How can a small binding domain grip a helical surface where oily side chains lie among charged ones? The Hpt domain protein from Methyloligella poses this problem: its site mixes alanine, valine and leucine with arginine and glutamate. Covering nonpolar surface is generally favorable, but taking water away from a charge is costly unless a partner replaces it.

The target sequence is: MPTPSDSVRRAEAAVEALSPSFRAWLGEEVQALVEACRAAETEDFSIESRQGIYLSAHTLKGQASTLGQPQIAKLAASLCRLLGHWRPSEDYRELAAEHVAAIDGVYRRNDPEIANRLAYALVQEMNRRTDALLDAPAESE

The starting binder, a nanobody, is: QVQLQESGGGLVQAGGSLRLSCAVSGIILSNMFNYWYRQAPGKQRELVAIITISGLTVYADSAKGRFTISRDNTKNTVYLQMDNLKPEDTAVYYCNADRFSDDYWGQGTQVTVSS

Predicted structure:
């Protein structure tokens, strides 16, 4: 007869088998975002290349919290906001790339407590800098 | 060619201090996340400290209050100031920089803390 600890081990194994699928899906979306950002960097963030970033960021914004990564969802939301109010400048390009690097950096940390601290700090910083850029007056010629 | 070179390790008495340096060539550190890891014999490698692209810092609990990560962008170098060292800090210390899938490691520097 199985003991309670045997039943718990079987349940934990089943949960663990499902977790790799969720992490693999999340990793594919983060990689797509990274590739879109690299393409944008080579194209000086053309309209088409920004749309590629937006597609992946919007997907992460909508799904990452359900997949156990609510801070990635918040970073993605900040990136969507920046892209949605885009003004071509080096500051906008740099901040967009930093959002993608932040999402990738949080995803790649495998110590959950460290990843959460990093993510919290990055969410605050990315939102603050996005607010500052979006609130800045338009540059005169 | 990308190179990360750690230096500043050595033997120190408990309670002492060391400053590790990681001089980097071939990439621009300020565009990347920068890390210090350590690995003691027979243990898994563990993260010690992070400095982000924007300069925010995050520490493992074992390092909080004793270690300080910093970066000098003009010298393309990241540092780890280690104070109040303990024998359990004995390890090979590695610097690491990554951005996206680009992931670079140094060869490591030995830190030995005697009691």
């Amino acid at each position: 007869m199985p003991t309670p600890s045997d039943s718990v081990r079987r349940a934990e194994a089943a949960v663990e088998a499902l977790s790799p699928s969720f992490r693999a899906w999340l990793g594919e979306e983060v990689q797509a975002l990274v590739e879109a950002c690299r393409a944008a960097e080579t194209e000086d963030f053309s309209i088409e290349s920004r749309q590629g970033i937006y597609l992946s960021a919007h997907t992460l914004k909508g799904q990452a919290s359900t997949l156990g990564q609510p801070q990635i969802a918040k970073l993605a939301a900040s990136l969507c906001r920046l892209l949605g109010h885009w003004r071509p400048s080096e500051d906008y390009r740099e901040l967009a790339a930093e959002h993608v690097a932040a999402i990738d950096g949080v995803y790649r940390r495998n110590d959950p407590e460290i990843a959460n601290r990093l993510a919290y700090a990055l969410v605050q910083e990315m939102n603050r800098r996005t607010d500052a850029l979006l609130d800045a007056p338009a540059e005169s010629e | 060619q990308v190179q990360l070179q750690e230096s500043g390790g050595g033997l120190v008495q408990a309670g002492g201090s060391l400053r590790l340096s990681c001089a980097v060539s071939g990439i621009i550190l300020s565009n990347m996340f920068n890390y210090w890891y350590r690995q003691a014999p027979g243990k898994q490698r563990e993260l010690v400290a992070i400095i982000t692209i924007s300069g925010l810092t995050v520490y493992a609990d074992s390092a909080k209050g004793r270690f300080t990560i910093s970066r000098d962008n003009t010298k393309n170098t990241v540092y780890l100031q280690m104070d109040n060292l303990k024998p359990e800090d004995t390890a090979v210390y590695y610097c690491n920089a990554d951005r996206f899938s680009d992931d670079y490691w140094g060869q490591g520097t030995q830190v030995t803390v005697s009691s």

All structures and binding outcomes here are computed predictions, and none comes from an assay. Residues are numbered sequentially along each chain, not by an antibody scheme. Mutations are always in the binder, mostly in its loops CDR1, CDR2 and CDR3. Each step modifies the current lead, the best design so far, and is judged against it.

Is the binder predicted to bind better with F33I and I53R? In CDR1, Phe33 rests on target Ala101, Leu118 and Leu122, while Ile53 in CDR2 meets target Glu98. No, it fares far worse, and the starting design stays. No reliable pose emerges, so contacts cannot show which mutation is responsible.

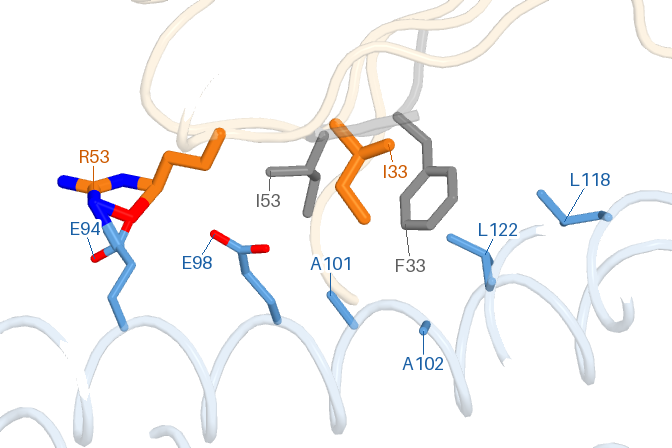
F33I and I53R near target Glu98, Ala101 and Leu122, with old side chains gray, new ones orange and target residues blue. Throughout, dashed lines are the polar contacts of just the one model drawn; only those that persist from model to model count as bonds in the text.

What do T52R and V58I do to predicted affinity? Both are in CDR2, where Thr52 touches target Leu122 and Val58 touches target Arg117 and Leu118. They reduce it sharply and are dropped. The variant cannot be placed with confidence. A long, charged arginine may suit the leucine surface poorly, though it is not tested alone.

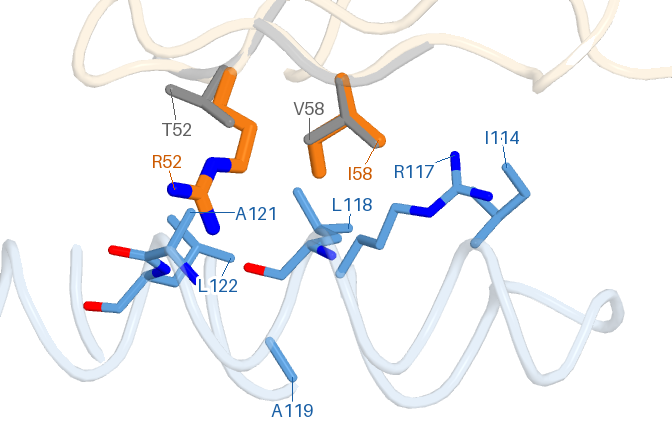
T52R and V58I laid onto the earlier pose, near target Arg117, Leu118 and Leu122.

Should the variant with I53R, L56I and D98E be expected to bind worse than the current lead? Binder Ile53 touches target Glu98, Leu56 in CDR2 touches target Ala121 and Glu125, and Asp98 in CDR3 forms salt bridges with target Arg108 and Arg109. No, it is predicted to bind better and becomes the current lead. Arg53 pairs with target Glu94 and Glu98, Ile56 adds target Leu122, and the binder's new Glu98 keeps the arginine bridges. Charge matching and added packing could both contribute.

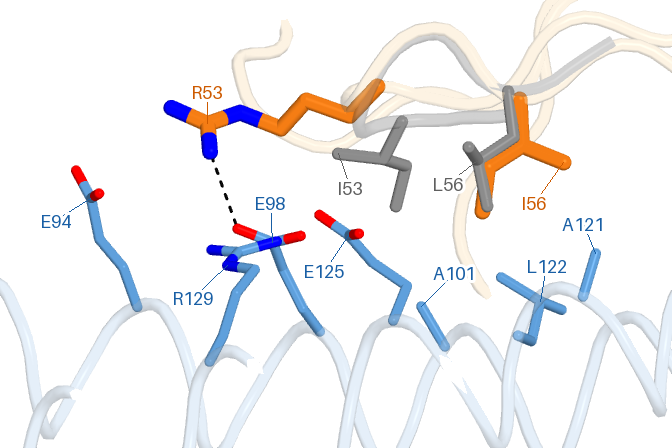
L56I and I53R near target Glu94, Glu98, Ala121, Leu122 and Glu125.

Does modelled binding improve with N31G, S54L and D102L? Asn31 in CDR1 has no steady partner, Ser54 in CDR2 grazes target Glu125 and Arg129, and Asp102 in CDR3 forms a salt bridge with target Arg38. No, it worsens, and the lead stands. The binder shifts, setting Leu54 against target Glu94, Leu95 and Glu98, while Gly31 and Leu102 make no lasting contact. The lost salt bridge and rearranged packing are plausible costs.

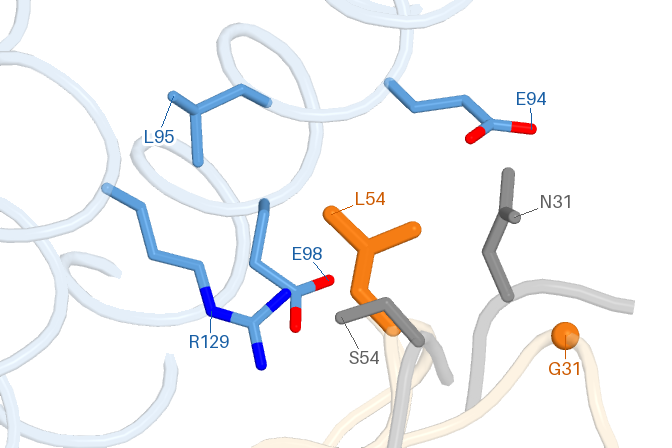
S54L and N31G, with the old binder laid onto the new pose, near target Glu94, Leu95 and Glu98.

What does F100L do to computed affinity? Phe100 in CDR3 nestles among target Val34, Cys37, Arg38, Val100 and Ala101. It raises it, and the mutation is carried forward. Leu100 still meets target Val34, Val100 and Ala101 and gains a backbone hydrogen bond with target Arg38, although binder Val58 leaves target Arg117. A smaller nonpolar side chain can apparently serve this patch, perhaps helped by the new bond.

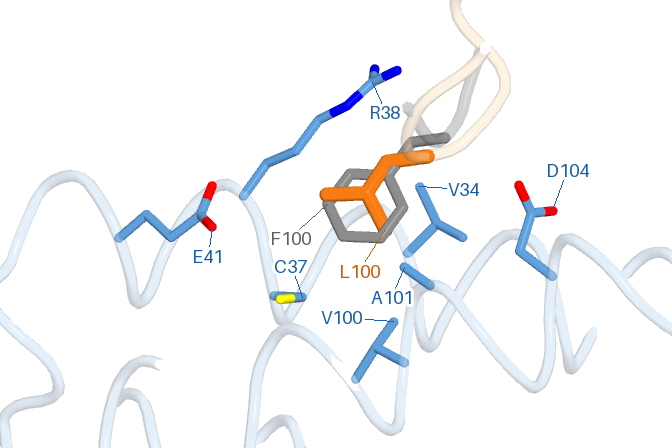
F100L among target Val34, Cys37, Arg38, Val100 and Ala101.

Are V58T, R99K and L100I expected to weaken binding? Binder Val58 covers target Leu118, Arg99 in CDR3 pairs with target Glu41, and Leu100 occupies the patch around target Val34. Yes, greatly, so none is kept. The pose is too uncertain to explain why, but even modest swaps alter polarity, reach or branching.

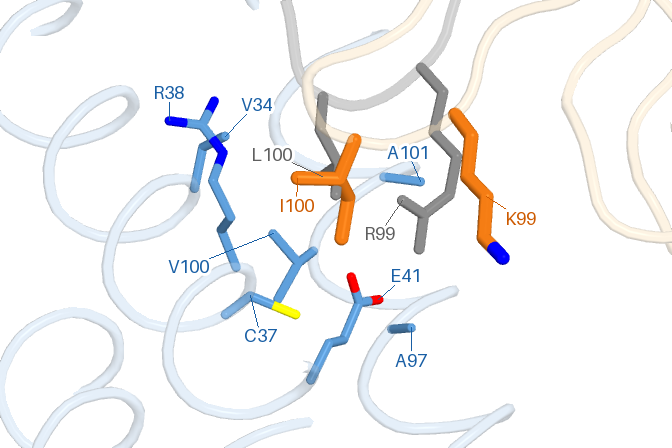
L100I and R99K near target Val34, Arg38, Glu41 and Val100.

Is binding predicted to be stronger with R53T, S54D and S101Y? In the current lead, Arg53 lies against target Glu98, Ser54 brushes target Glu125 and Arg129, and Ser101 in CDR3 hydrogen-bonds to target Asp104. No, the prediction is far weaker, and the lead is unchanged. No dependable arrangement appears. An aspartate near target glutamates, or a bulky ring replacing serine, might be responsible.

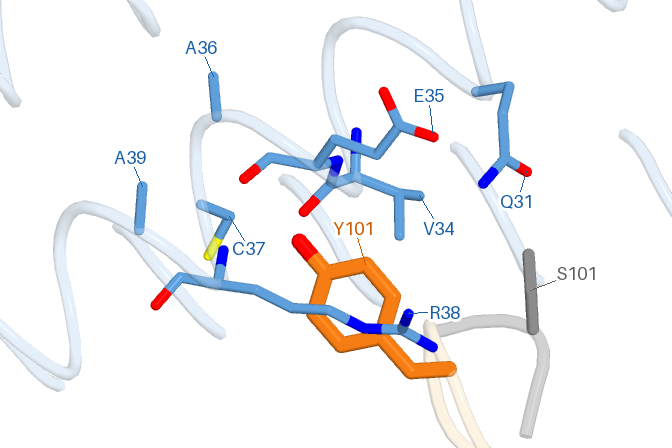
S101Y laid onto the earlier pose, near target Val34, Glu35 and Arg38.

How do F33L and L100V affect expected affinity? Binder Phe33 touches target Ala101 and Leu122, and binder Leu100 touches target Val34, Val100 and Ala101. They lower it steeply and are discarded. The binder's placement is unresolved, but both mutations shrink nonpolar side chains, which may leave gaps.

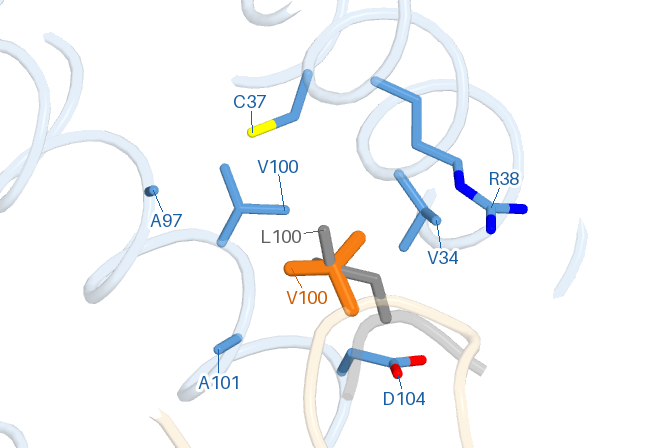
L100V near target Val34, Cys37, Val100 and Ala101.

Should S54R with E98S give worse predicted binding than the current lead? Binder Ser54 skims target Glu125 and Arg129, while binder Glu98 bridges to target Arg108 and Arg109. Yes, far worse, and the lead holds. There is no trustworthy pose to inspect, though removing the acidic partner of those arginines is a plausible cost.

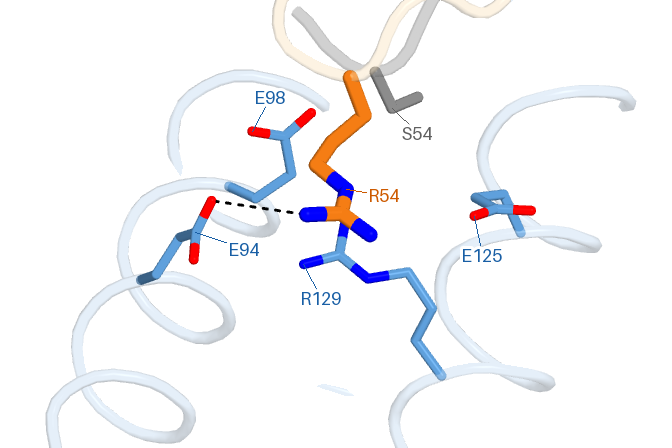
S54R near target Glu94, Glu98, Glu125 and Arg129.

Do F33R and S101D improve computed binding? Binder Phe33 covers target Ala101 and Leu122, and binder Ser101 hydrogen-bonds to target Asp104. No, they make it much worse and are set aside. The new contacts cannot be read reliably. Either charge could be at fault, since the arginine would face nonpolar residues and the aspartate another acid.

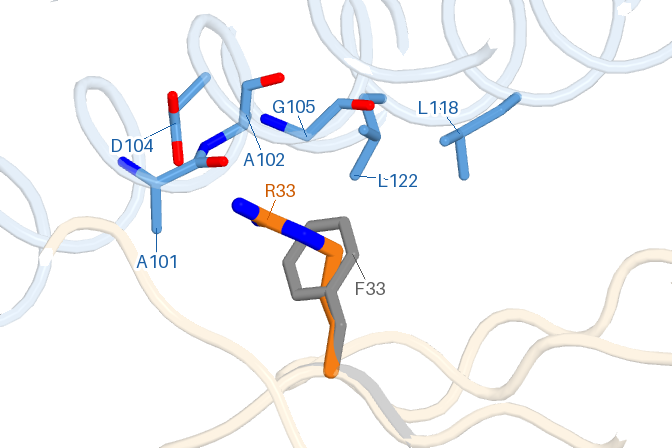
F33R laid onto the earlier pose, near target Ala101, Leu118 and Leu122.

What happens to modelled affinity with Y59L and R99P? Tyr59 in CDR2 makes a backbone hydrogen bond with target Arg117, and binder Arg99 pairs with target Glu41. It falls sharply, and neither mutation stays. No convincing pose is found. Proline cannot form that salt bridge and restricts the backbone, so it may also distort CDR3.

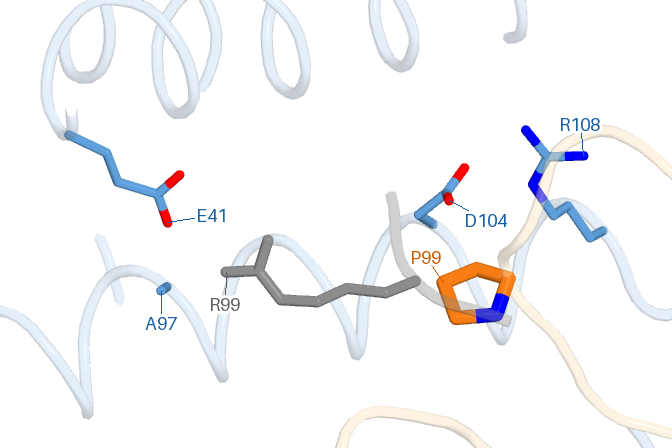
R99P near target Glu41, Ala97, Asp104 and Arg108.

Is a variant with F33Y, Y35R and D102I expected to bind worse? Binder Phe33 rests on target Ala101 and Leu122, Tyr35 in CDR1 lies against and hydrogen-bonds to target Arg109, and Asp102 pairs with target Arg38. Yes, it is predicted to be worse than the lead, which remains. Tyr33 keeps the old packing, but Arg35 approaches the like charge of target Arg108, Ile102 touches target Arg38 without a salt bridge, and binder Glu98 loses target Arg109. Poorer charge matching probably outweighs the contacts gained elsewhere.

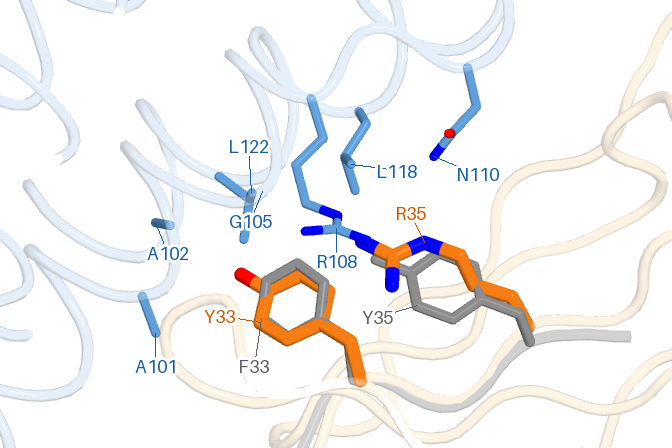
F33Y and Y35R near target Ala101, Arg108, Asn110 and Leu122.

Is the binder predicted to hold on better with I50F and D102Q? Ile50 in CDR2 touches target Leu118, and binder Asp102 bridges to target Arg38. No, it does far worse, and both are dropped. Phe50 reaches target Leu118 and Leu122, but binder Ile56 loses target Ala121 and binder Val58 loses target Leu118. Gln102 hardly reaches target Arg38. Crowding by the ring or the missing charge could explain the loss, despite a new bridge from binder Asp103 to target Arg108.

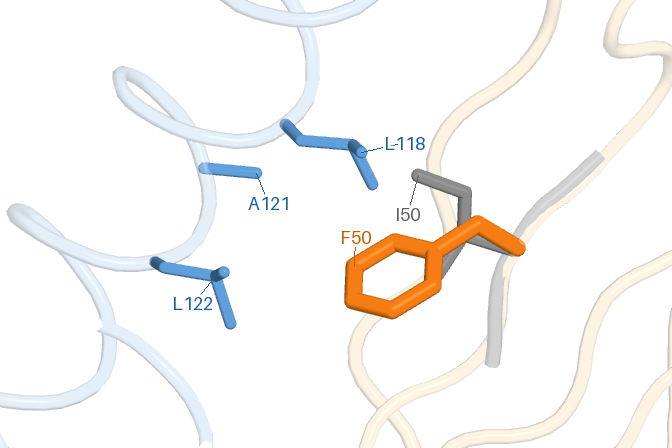
I50F, with the old binder laid onto the new pose, near target Leu118, Ala121 and Leu122.

What do R53S and L100F do to predicted affinity? Binder Arg53 leans on target Glu98, while Leu100 sits on the target's Val34 patch, with a backbone hydrogen bond to target Arg38. They raise it, giving a new lead. Ser53 only grazes target Glu98. The restored Phe100 regains packing with target Cys37 and Arg38 and makes a backbone hydrogen bond with target Arg108, while binder Ile56 and Val58 pick up target Leu122 and Arg117, respectively. Since leucine alone beats phenylalanine in the earlier comparison, the gain may come from Ser53 or from the combination.

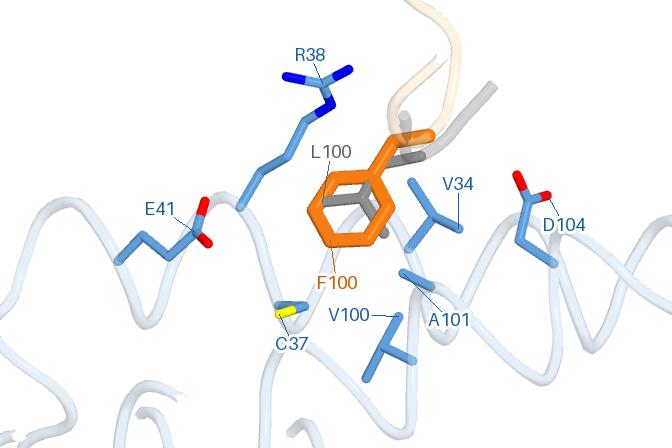
L100F among target Val34, Cys37, Arg38, Val100 and Ala101.

Should S53Y, I56T and R99H weaken computed binding? Binder Ser53 lightly touches target Glu98, Ile56 lies on target Ala121, Leu122 and Glu125, and Arg99 pairs with target Glu41. Yes, by a wide margin, so the lead stays. The pose is uncertain. Threonine offers less nonpolar surface and histidine is mostly uncharged, but the blame cannot be divided among the mutations.

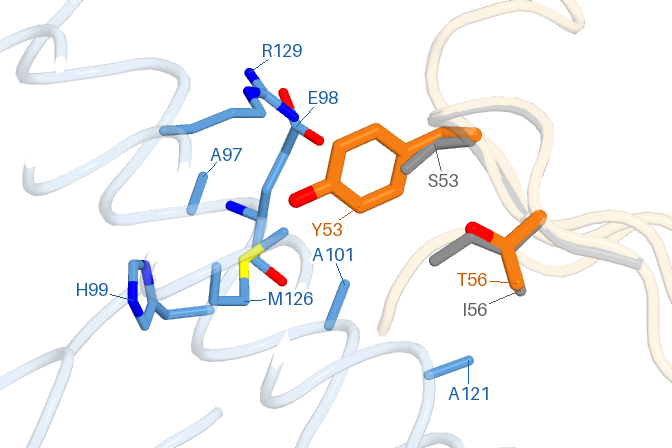
I56T and S53Y laid onto the earlier pose, near target Glu98, Ala121, Met126 and Arg129.

Is binding expected to improve with S54V and I56V? Binder Ser54 makes only glancing contact with target Glu98, Glu125 and Arg129, and Ile56 covers target Ala121, Leu122 and Glu125. Yes, the prediction is better, and both are carried forward. Val54 settles against target Glu98, Glu125, Met126 and Arg129, with a backbone hydrogen bond to that arginine. Val56 preserves the old contacts, and binder Ser53 gains a hydrogen bond to target Glu98. Fuller packing at position 54 is a likely contributor, though neither mutation is tested alone.

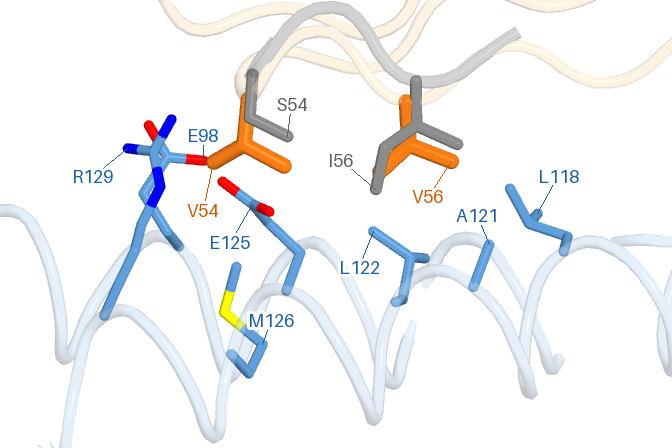
S54V and I56V near target Glu98, Leu122, Glu125, Met126 and Arg129.

What does V58W do to modelled affinity? Binder Val58 now fits against target Ile114, Arg117 and Leu118. It reduces it greatly, so valine stays. Trp58 keeps target Ile114 and Arg117 but loses Leu118. Farther away, binder Phe33 loses target Leu122 and binder Phe100 loses target Cys37, suggesting that the large ring disturbs the fit across the interface.

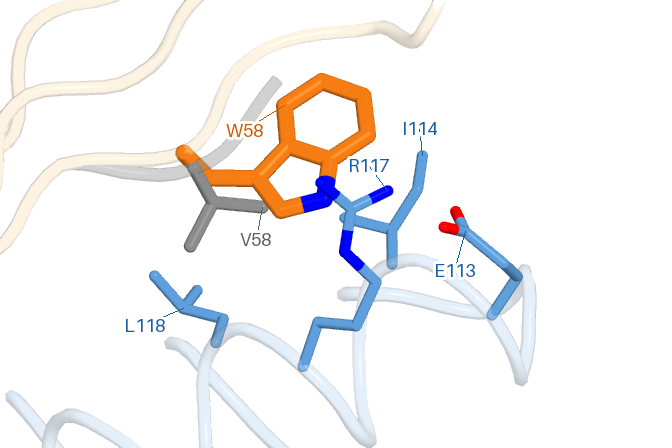
V58W near target Glu113, Ile114, Arg117 and Leu118.

Is the variant with F33Y and V54I predicted to bind worse than the current lead? Binder Phe33 touches target Ala101, Gly105 and Leu122, and Val54 touches target Glu98, Glu125, Met126 and Arg129. No, it comes out about the same, and the lead is retained. Ile54 adds target Leu122, while Tyr33 loses target Gly105 and binder Val56 loses target Ala121. These similar side chains may both be tolerated, or their effects may cancel.

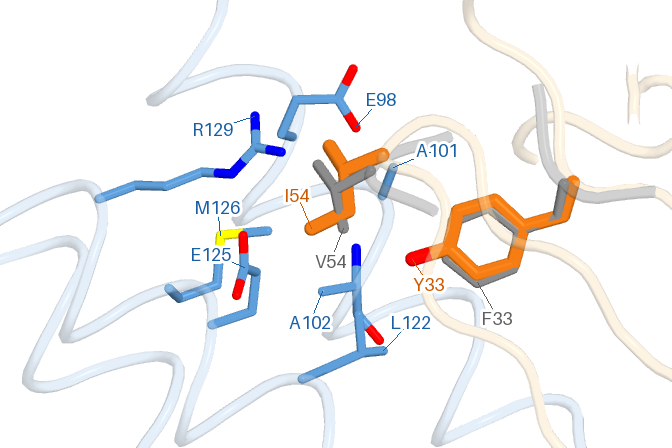
V54I and F33Y near target Ala101, Leu122, Met126 and Arg129.

The best design overall carries I53S, S54V, L56V and D98E. It is predicted to bind far better than the start, and its interface is modelled with confidence.

Its sequence is: QVQLQESGGGLVQAGGSLRLSCAVSGIILSNMFNYWYRQAPGKQRELVAIITSVGVTVYADSAKGRFTISRDNTKNTVYLQMDNLKPEDTAVYYCNAERFSDDYWGQGTQVTVSS

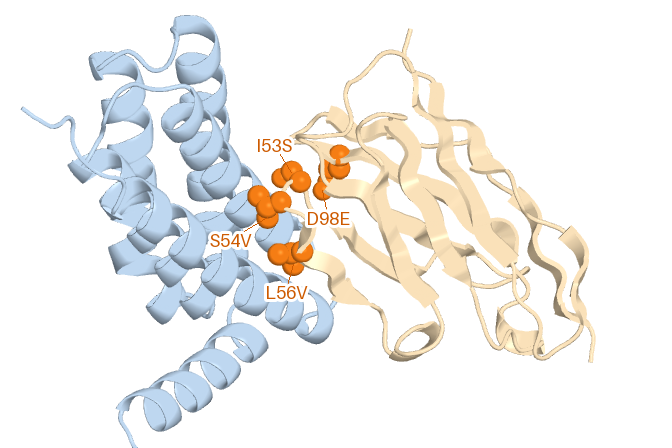
The whole final complex, with the target pale blue, the binder pale orange and side chains that differ from the start as orange spheres.

What, then, does this target want from a binder? The predictions favor nonpolar side chains of fitting size. An aromatic ring at binder position 33 covers target Ala101 and Leu122, and phenylalanine or leucine at binder position 100 fills the patch around target Val34 and Val100. In CDR2, compact residues do well: Thr52 on target Leu122, Ser53 beside target Glu98, valine or perhaps isoleucine at 54 against target Met126, valine or isoleucine at 56 by target Ala121, and Val58 on target Ile114 and Leu118.

The predictions also favor partners for the surrounding charges. These are an acid at binder position 98 and Tyr35 for target Arg109, binder Arg99 for target Glu41, and binder Asp102 for target Arg38. Every variant that gives up one of these partners fares worse, though always alongside other mutations.

The clearest thing to avoid is tryptophan at binder position 58, which lowers predicted binding on its own. Less certainly, because the mutations come in groups, the predictions disfavor losing the ring at 33, adding bulk at 50 or 52, using valine or isoleucine at 100, and placing a charge beside a like charge on the target.